Redesigning a Nanobody Against a Winged Helix-Turn-Helix Regulator

An arginine, with its long arm and positively charged tip, stands out among the strands and loops that form this binding site. It belongs to the target, a winged helix-turn-helix transcriptional regulator from Candidatus Thermoplasmatota, and the sequence shown may be one domain of that protein. The binder is a nanobody.

Target: MRISARSKVGRILKAIQDNYPISVSELSKLLGMGERELKSILNELEKRGIIGLDVLPDKAYPRILVPLSFYEASEEQRRFVKRRKRKKVRELPGYL

Starting nanobody: QVQLQESGGGLVQPGGSLTLSCAASGYTDRILFMGWFRQAPGKENEGVAAIFYKNDYKTYADSVKGRFTISRDNAKDTVYLRMNSLKPEDTAIYYCASRVRISPRGISKMYWGQGTQVTVSS

A model of the two together, with the target as the first chain:
Amino acid sequence: MRISARSKVGRILKAIQDNYPISVSELSKLLGMGERELKSILNELEKRGIIGLDVLPDKAYPRILVPLSFYEASEEQRRFVKRRKRKKVRELPGYL
Amino acid sequence: QVQLQESGGGLVQPGGSLTLSCAASGYTDRILFMGWFRQAPGKENEGVAAIFYKNDYKTYADSVKGRFTISRDNAKDTVYLRMNSLKPEDTAIYYCASRVRISPRGISKMYWGQGTQVTVSS
């Protein structure tokens, strides 16, 4: 899955990859995102098979289920840069 | 492949103690967490305690905090649940479980033991 690191979903997925194990409540604090909004997005990502949730004794812990490739530019900036010269795109390994 | 072997269940009086063991074999260098889940008759499966291998972070159900201790033997792939001050409400089948990474690209699988009965009865 290729995704902008600046997108809302991209920031969520990158935070999970970089900070695992991290609970949904800790992820909410880290991202400055309301827990209700975050849970809604995580539920959609789970339905898509992008993440799984481990419900452990205290909290739920998301994990990445698919290979992720992040790009730092927005889609418009990425299109502009691609037109002028190529950038290397690095797929980031995730522990899932 | 990871295989989980539980031991240490039994019958104990209220206020007594038991220690459960779960020995893991196979590709244990890929374990993300190990833990204990329990199921009492007529109730849903619930998590009891777990330990994350990356950072040794331990988590407990509120109902067992201060009474149960999860630990890991660094020399062996074995996780222990020391259960003190046991109550009738702790009566359940206790399952060892492990989340194990099975692919470098992040696919993981949950492995379960067969379960061991803990009965707390006066």
């Amino acid at each position: 899955m290729r995704i902008s690191a600046r997108s809302k979903v991209g920031r969520i997925l990158k935070a999970i990859q970089d900070n695992y194990p991290i609970s949904v409540s800790e992820l909410s604090k880290l991202l400055g995102m309301g827990e209700r909004e975050l849970k809604s997005i995580l539920n959609e990502l789970e339905k898509r098979g992008i993440i799984g949730l481990d419900v452990l004794p205290d909290k739920a812990y998301p994990r990445i289920l698919v290979p992720l490739s992040f790009y730092e530019a927005s889609e418009e900036q990425r299109r502009f840069v691609k037109r002028r010269k190529r950038k290397k795109v690095r797929e980031l390994p995730g522990y899932l | 492949q990871v295989q989980l072997q539980e031991s240490g269940g039994g019958l104990v009086q209220p206020g007594g103690s038991l220690t459960l063991s779960c020995a893991a074999s196979g590709y244990t260098d890929r374990i993300l967490f190990m833990g204990w889940f329990r199921q009492a008759p007529g109730k849903e499966n619930e998590g009891v305690a777990a330990i994350f291998y990356k950072n040794d972070y331990k988590t407990y159900a509120d109902s067992v905090k201060g009474r149960f201790t999860i630990s890991r033997d660094n020399a062996k792939d074995t996780v222990y649940l020391r259960m003190n001050s046991l109550k009738p409400e702790d009566t359940a089948i206790y399952y060892c479980a492990s989340r194990v990474r099975i692919s470098p690209r992040g696919i993981s699988k949950m492995y379960w033991g067969q379960g061991t009965q803990v009965t707390v009865s006066s």

Residues are numbered sequentially along each chain, not by an antibody scheme. All structures are predicted, and each effect comes from comparing computed interfaces rather than from measurement.

The arginine is the target's Arg63, which lies in a strand, as do Asp54, Leu56 and Tyr61. Loops supply Tyr20, Pro21, Pro57 and Asp58. All mutations are in the binder, and each mutant is made from, and compared with, the best sequence so far, called the working design.

1. The binder with A50S and F52L is predicted to underperform the working design by a wide margin. In the binder's CDR2, Ala50 rests against the target's Leu56, while Phe52 covers Pro21, Leu56 and Tyr61. Serine adds polarity and leucine removes a flat ring, either of which could suit this nonpolar surface poorly. The mutant has no reliable pose, so its contacts are unknown.

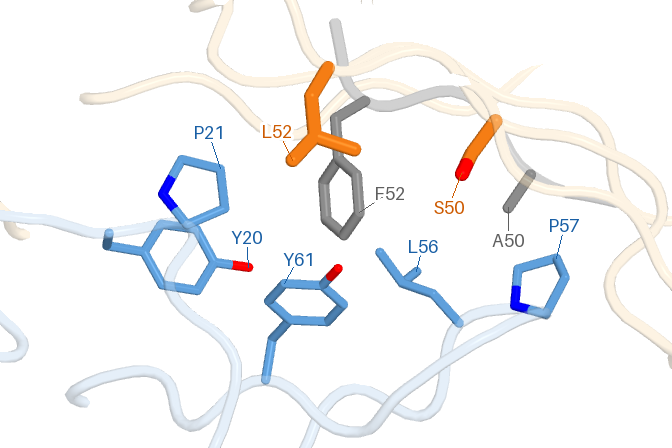
F52L and A50S near the target's Pro21, Leu56 and Tyr61, with old side chains gray, new ones orange and target residues blue. Here and below, any dashes link polar atoms that lie close in one sampled model; the text goes by what most predictions agree on, which may be fewer bonds.

2. Carrying F52D and G106F, the modelled complex appears far less stable. Aspartate puts a charge where the binder's Phe52 meets nonpolar side chains. Phenylalanine adds bulk at CDR3's Gly106, which only grazes the target's Ile64, Gly94 and Tyr95. No dependable pose emerges, and either mutation could be responsible.

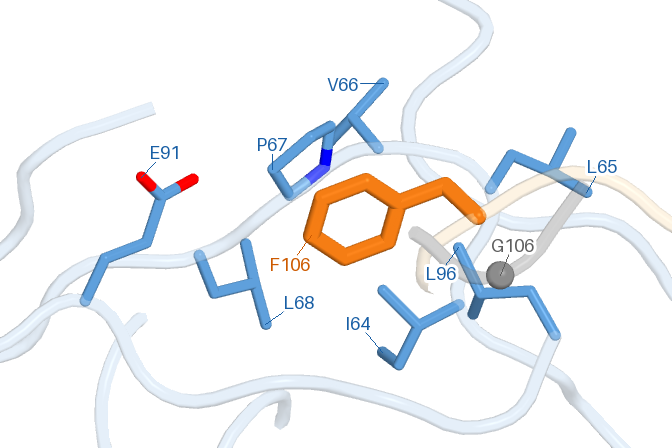
G106F, laid onto the working design's pose, near the target's Ile64, Leu65 and Pro67.

3. With F33L and A50S, the predicted complex seems more loosely bound. The binder's Phe33, in CDR1, lies against the target's Asp54 and Leu56, and Ala50 also touches Leu56. Together the mutations may leave that leucine less well covered, although the new pose is too uncertain to show it.

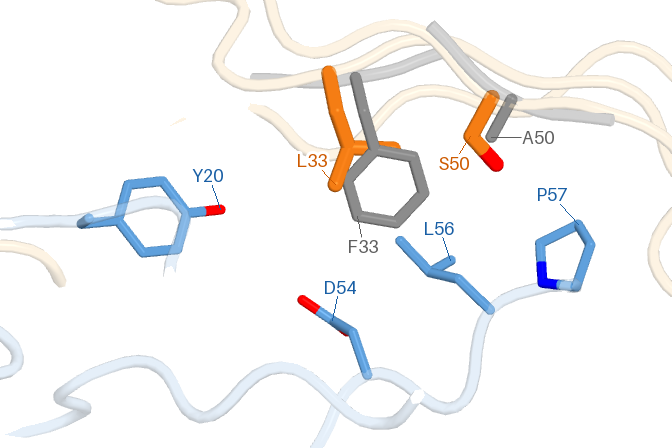
F33L and A50S beside the target's Asp54 and Leu56.

4. The model suggests that F52N and N55V leave affinity much lower than before. The binder's Asn55, in CDR2, only brushes the target's Pro21, so the more likely cause is the exchange of the well-packed Phe52 for a small polar amide. The model cannot place this mutant with confidence.

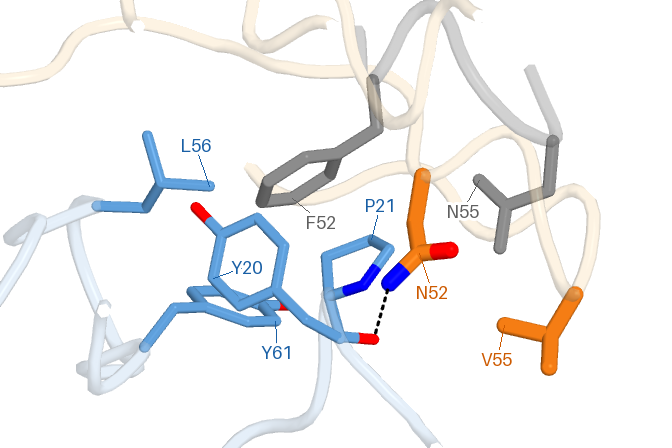
F52N and N55V near the target's Tyr20, Pro21, Leu56 and Tyr61.

5. The binder with L32I and Y57H is predicted to outbind the working design. In CDR1, Ile32 keeps leucine's contact with the target's Tyr20. In CDR2, Tyr57 only skims the target's Tyr61, whereas the smaller His57 hydrogen-bonds to it and rests on Pro21. The binder's framework residues Phe37 and Ala61 also reach Leu56 and Pro57, respectively. Histidine offers the more visible explanation, but its effect is not isolated. Both mutations are carried forward.

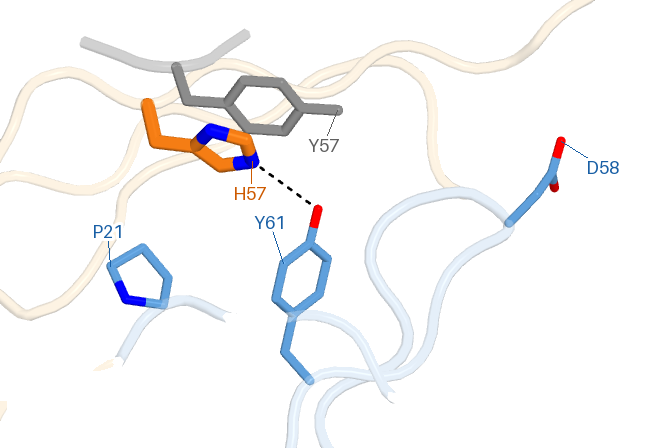
Y57H beside the target's Pro21, Asp58 and Tyr61.

6. Carrying F52G and G106I, the modelled complex appears much less stable. The binder's Phe52 now touches the target's Tyr20 as well as Pro21, Leu56 and Tyr61, and glycine leaves no side chain to fill that space. Isoleucine may also crowd position 106, near the target's Ile64 and Leu65. No reliable pose is available to test either idea.

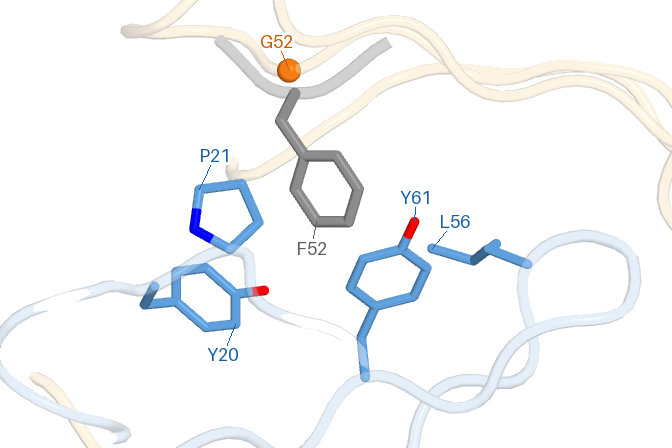
F52G, laid onto the working design's pose, near the target's Tyr20, Pro21, Leu56 and Tyr61.

7. With I32T and F52L, the predicted complex seems far more loosely bound, and its pose is uncertain. The binder's Ile32 and Phe52 both lean on the target's Tyr20. Threonine is smaller and more polar than isoleucine, and leucine lacks an aromatic face, so both mutations plausibly erode the packing around that tyrosine.

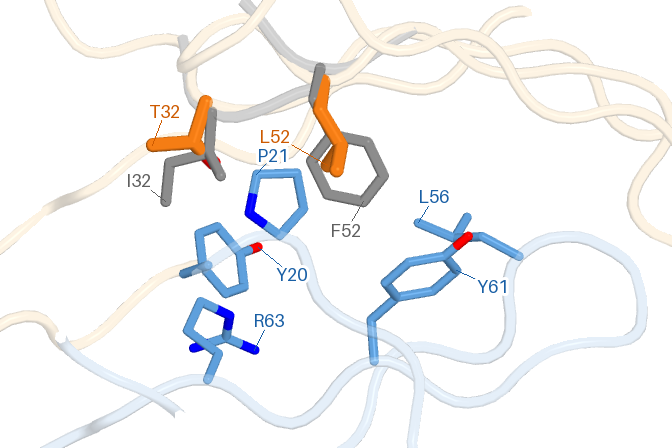
F52L and I32T, laid onto the working design's pose, near the target's Tyr20, Pro21 and Tyr61.

8. The model suggests that S108D leaves affinity higher than before. In CDR3, Ser108 hydrogen-bonds to the target's Arg63, while Asp108 lies against it and forms a salt bridge. The binder's Arg101 gains a hydrogen bond to the backbone of the target's Ile64, though it also comes close to Arg63. Aspartate probably helps by supplying a negative charge in this positive cluster. The mutation is kept.

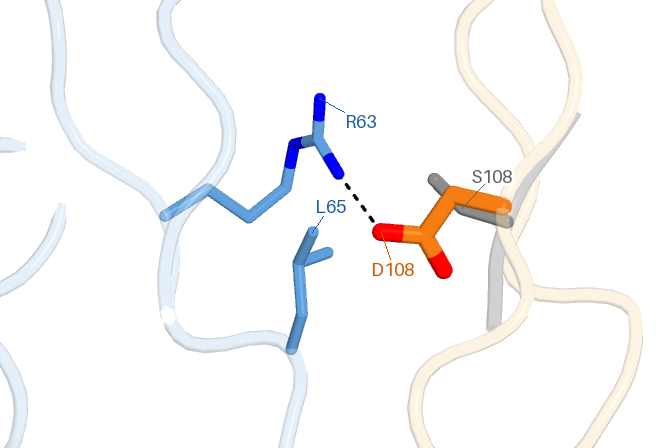
S108D beside the target's Arg63 and Leu65.

9. The binder with D29G and F33W is predicted to outbind the working design. Position 29, in CDR1, has no lasting target contact before or after. Trp33 preserves phenylalanine's packing against the target's Asp54 and Leu56 and adds a hydrogen bond to Asp54, a natural role for its ring NH. The binder's Ala61 loses touch with Pro57. Tryptophan is the likelier contributor, though glycine could alter the loop. Both join the working design.

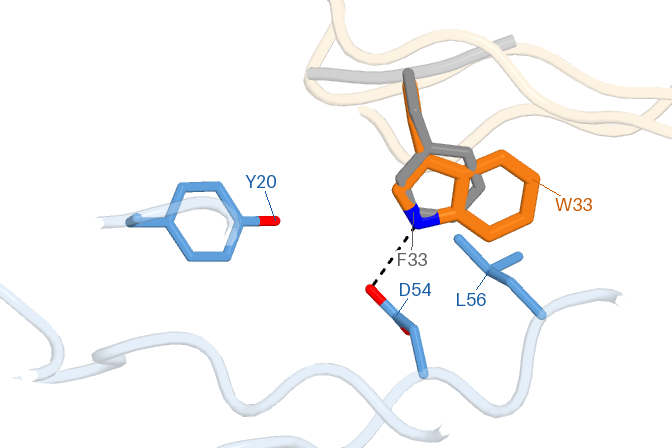
F33W beside the target's Tyr20, Asp54 and Leu56.

10. Carrying R101Y, the modelled complex appears less stable. The binder's Arg101 hydrogen-bonds to the backbone of the target's Ile64, whereas tyrosine finds no steady partner. The binder's Ile32 and Asp108 also stop packing against Arg63. Arg101 thus seems worth its place despite the like charge nearby.

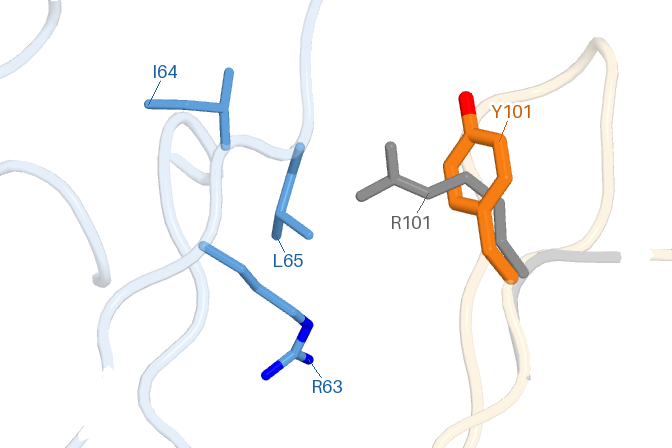
R101Y near the target's Arg63, Ile64 and Leu65.

11. With R101E, the predicted complex seems more loosely bound. Glutamate might be expected to attract the target's Arg63, but it makes no persistent contact and gives up the bond to Ile64. A new hydrogen bond from the binder's Thr59 to the backbone of Pro57 does not make up the difference. As with tyrosine, the loss of arginine's long hydrogen-bond donor is a plausible cause.

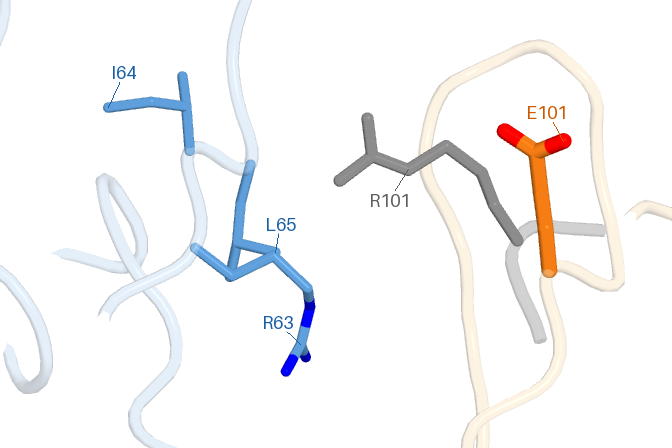
R101E near the target's Arg63, Ile64 and Leu65.

12. The model suggests that W33E and K54L leave affinity far lower than before, with no trustworthy pose. Glutamate replaces the binder's Trp33 with a charge that would repel the target's Asp54. In CDR2, the binder's Lys54 hydrogen-bonds to the backbone of Tyr20, which a leucine side chain cannot do. Either loss could matter.

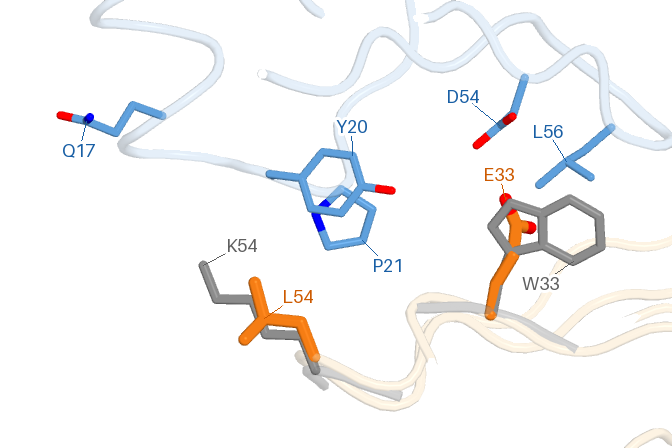
W33E and K54L, laid onto the working design's pose, near the target's Tyr20, Asp54 and Leu56.

13. The binder with W33R and R99Y is predicted to underperform the working design badly. CDR3's Arg99 forms a salt bridge with the target's Asp54 and lies against Arg63. The mutations move the positive charge to position 33, sacrificing both that bridge and the tryptophan ring. The pose is unresolved, but a charge merely near Asp54 seems insufficient.

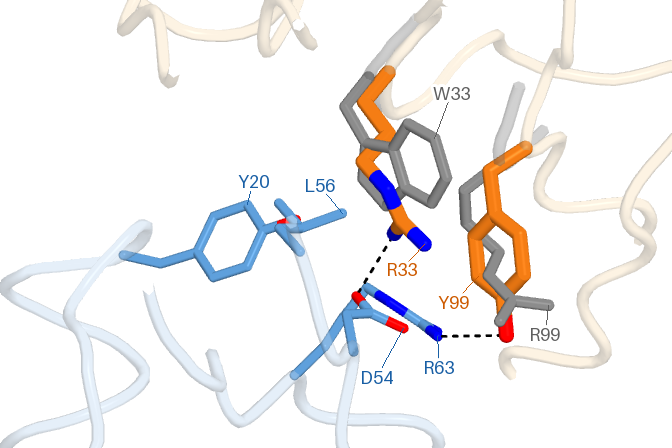
W33R and R99Y near the target's Asp54, Leu56 and Arg63.

14. Carrying F52L and R101P, the modelled complex appears far less stable. Leu52 still reaches the target's Pro21, Leu56 and Tyr61, but not Tyr20. The binder's Ile32 also leaves Tyr20, and its Lys54 trades the backbone hydrogen bond there for simple packing. Pro101 loses the bond to Ile64. Weakened holds on both Tyr20 and Ile64 probably outweigh small contact shifts around Pro57 and Asp58.

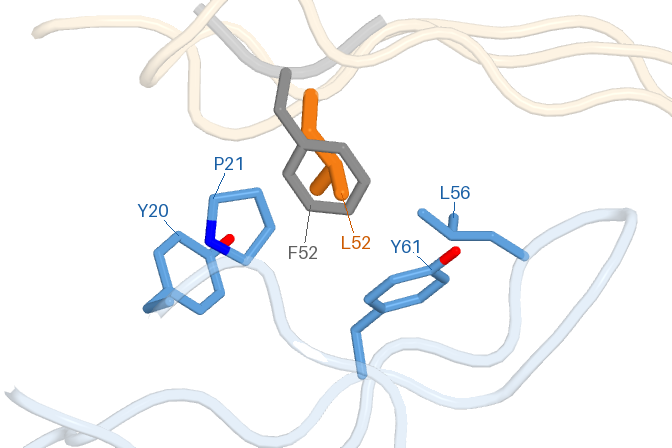
F52L near the target's Tyr20, Pro21, Leu56 and Tyr61.

15. With W33T and F52N, the predicted complex seems much more loosely bound. Small polar side chains replace the binder's rings over the target's Asp54 and Pro21, which both also touch Leu56. The lost packing is a likely cause, though no credible pose remains to inspect.

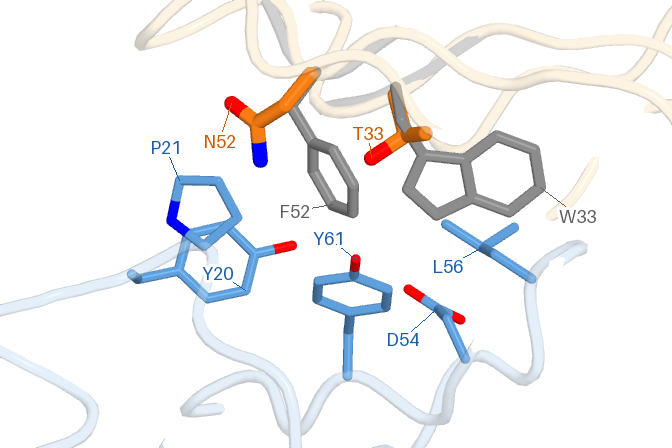
F52N and W33T, laid onto the working design's pose, near the target's Pro21, Asp54, Leu56 and Tyr61.

16. The model suggests that T59Q and R101W leave affinity much lower than before. In CDR2, Thr59 touches the target's Pro57, and the longer Gln59 reaches Leu56 and Asp58 too. Trp101 settles against Leu92 and Tyr95 but forfeits the bond to Ile64. The binder's Ala50 gains Pro57, while His57 leaves Pro21 and both Ile32 and Asp108 lose packing with Arg63. The new contacts apparently cannot replace the old ones.

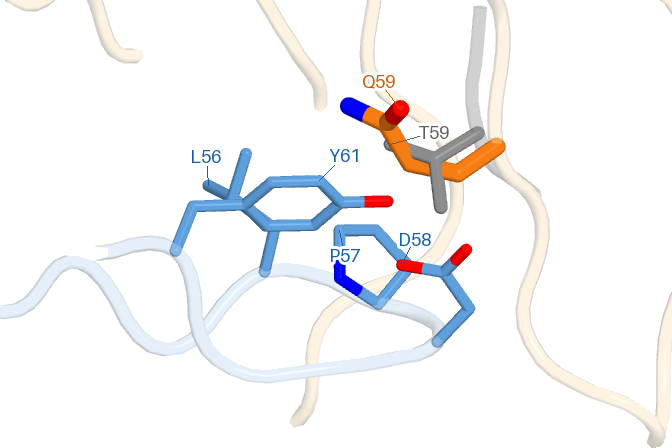
T59Q beside the target's Leu56, Pro57 and Asp58.

17. The binder with R30G and D108T is predicted to fall far short of the working design. Position 30, in CDR1, makes no regular target contact in either form. Thr108 reduces the salt bridge with the target's Arg63 to a hydrogen bond. The binder's Ile32 also leaves Arg63 and Arg101 releases Ile64, although Arg99 gains packing with Asp54. This largely reverses the contacts gained in mutant 8, pointing to the lost charge without excluding an effect of glycine.

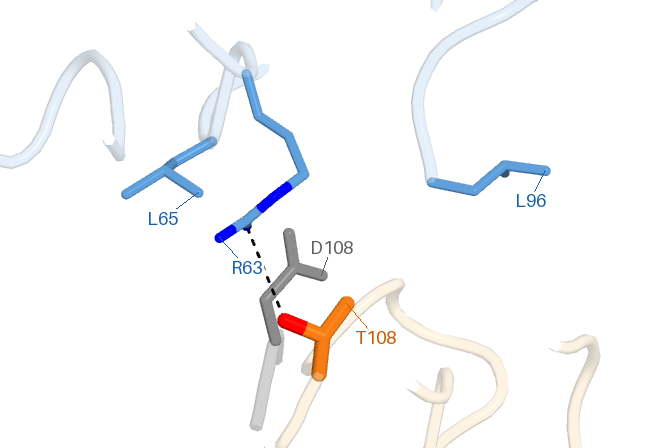
D108T beside the target's Arg63 and Leu65.

18. Carrying A50L and R99K, the modelled complex appears more stable. Lys99 retains arginine's salt bridge to the target's Asp54 and its contact with Arg63. Leu50, despite its size, only grazes Leu56, and the binder's Trp33 and Phe52 lose that contact. The binder's Thr59 shifts from Pro57 to pack against and hydrogen-bond with Tyr61, while framework Glu46 meets Pro57. These exchanges do not clearly explain the gain. Both mutations are retained.

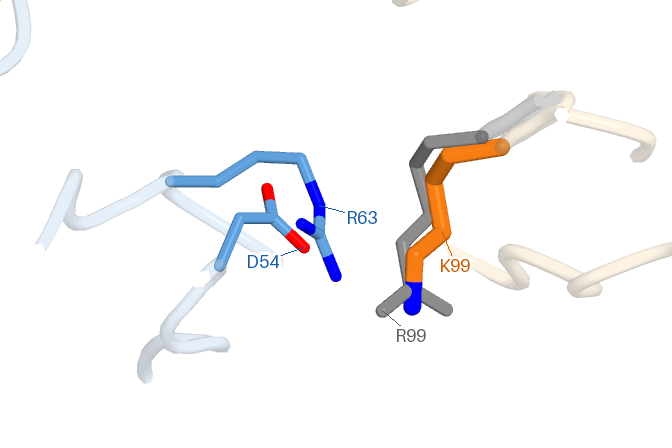
R99K beside the target's Asp54 and Arg63.

The best design overall combines D29G, L32I, F33W, A50L, Y57H, R99K and S108D. It has a confidently modelled interface and is predicted to bind far better than the starting nanobody.

Final nanobody: QVQLQESGGGLVQPGGSLTLSCAASGYTGRIIWMGWFRQAPGKENEGVALIFYKNDHKTYADSVKGRFTISRDNAKDTVYLRMNSLKPEDTAIYYCASKVRISPRGIDKMYWGQGTQVTVSS

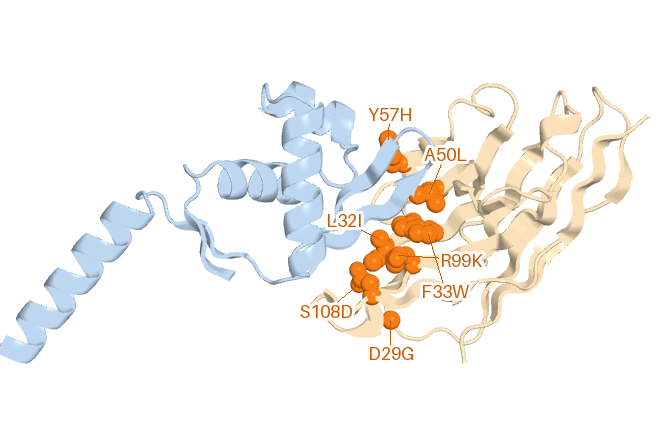
The final complex, with the target pale blue, the binder pale orange and side chains that differ from the start as orange spheres.

Against the target's Tyr20, Pro21 and Tyr61, the predictions favor an aromatic ring at binder position 52. Every mutant lacking Phe52 fares far worse, although each carries a second mutation. Nonpolar Ile32 and the hydrogen bonds from Lys54, His57 and Thr59 complete this patch. In the final model, the binder's framework adds contacts with Pro57, Asp58 and Lys59.

At the target's Asp54, the predictions favor a ring that can donate a hydrogen bond at position 33, together with lysine or arginine at 99. At Arg63 they favor aspartate at 108, with arginine at 101 reaching the Ile64 backbone. They disfavor small or charged replacements for the rings at 33 and 52, removal of the charge at 108, and giving up Arg101, even for a residue whose charge looks more complementary.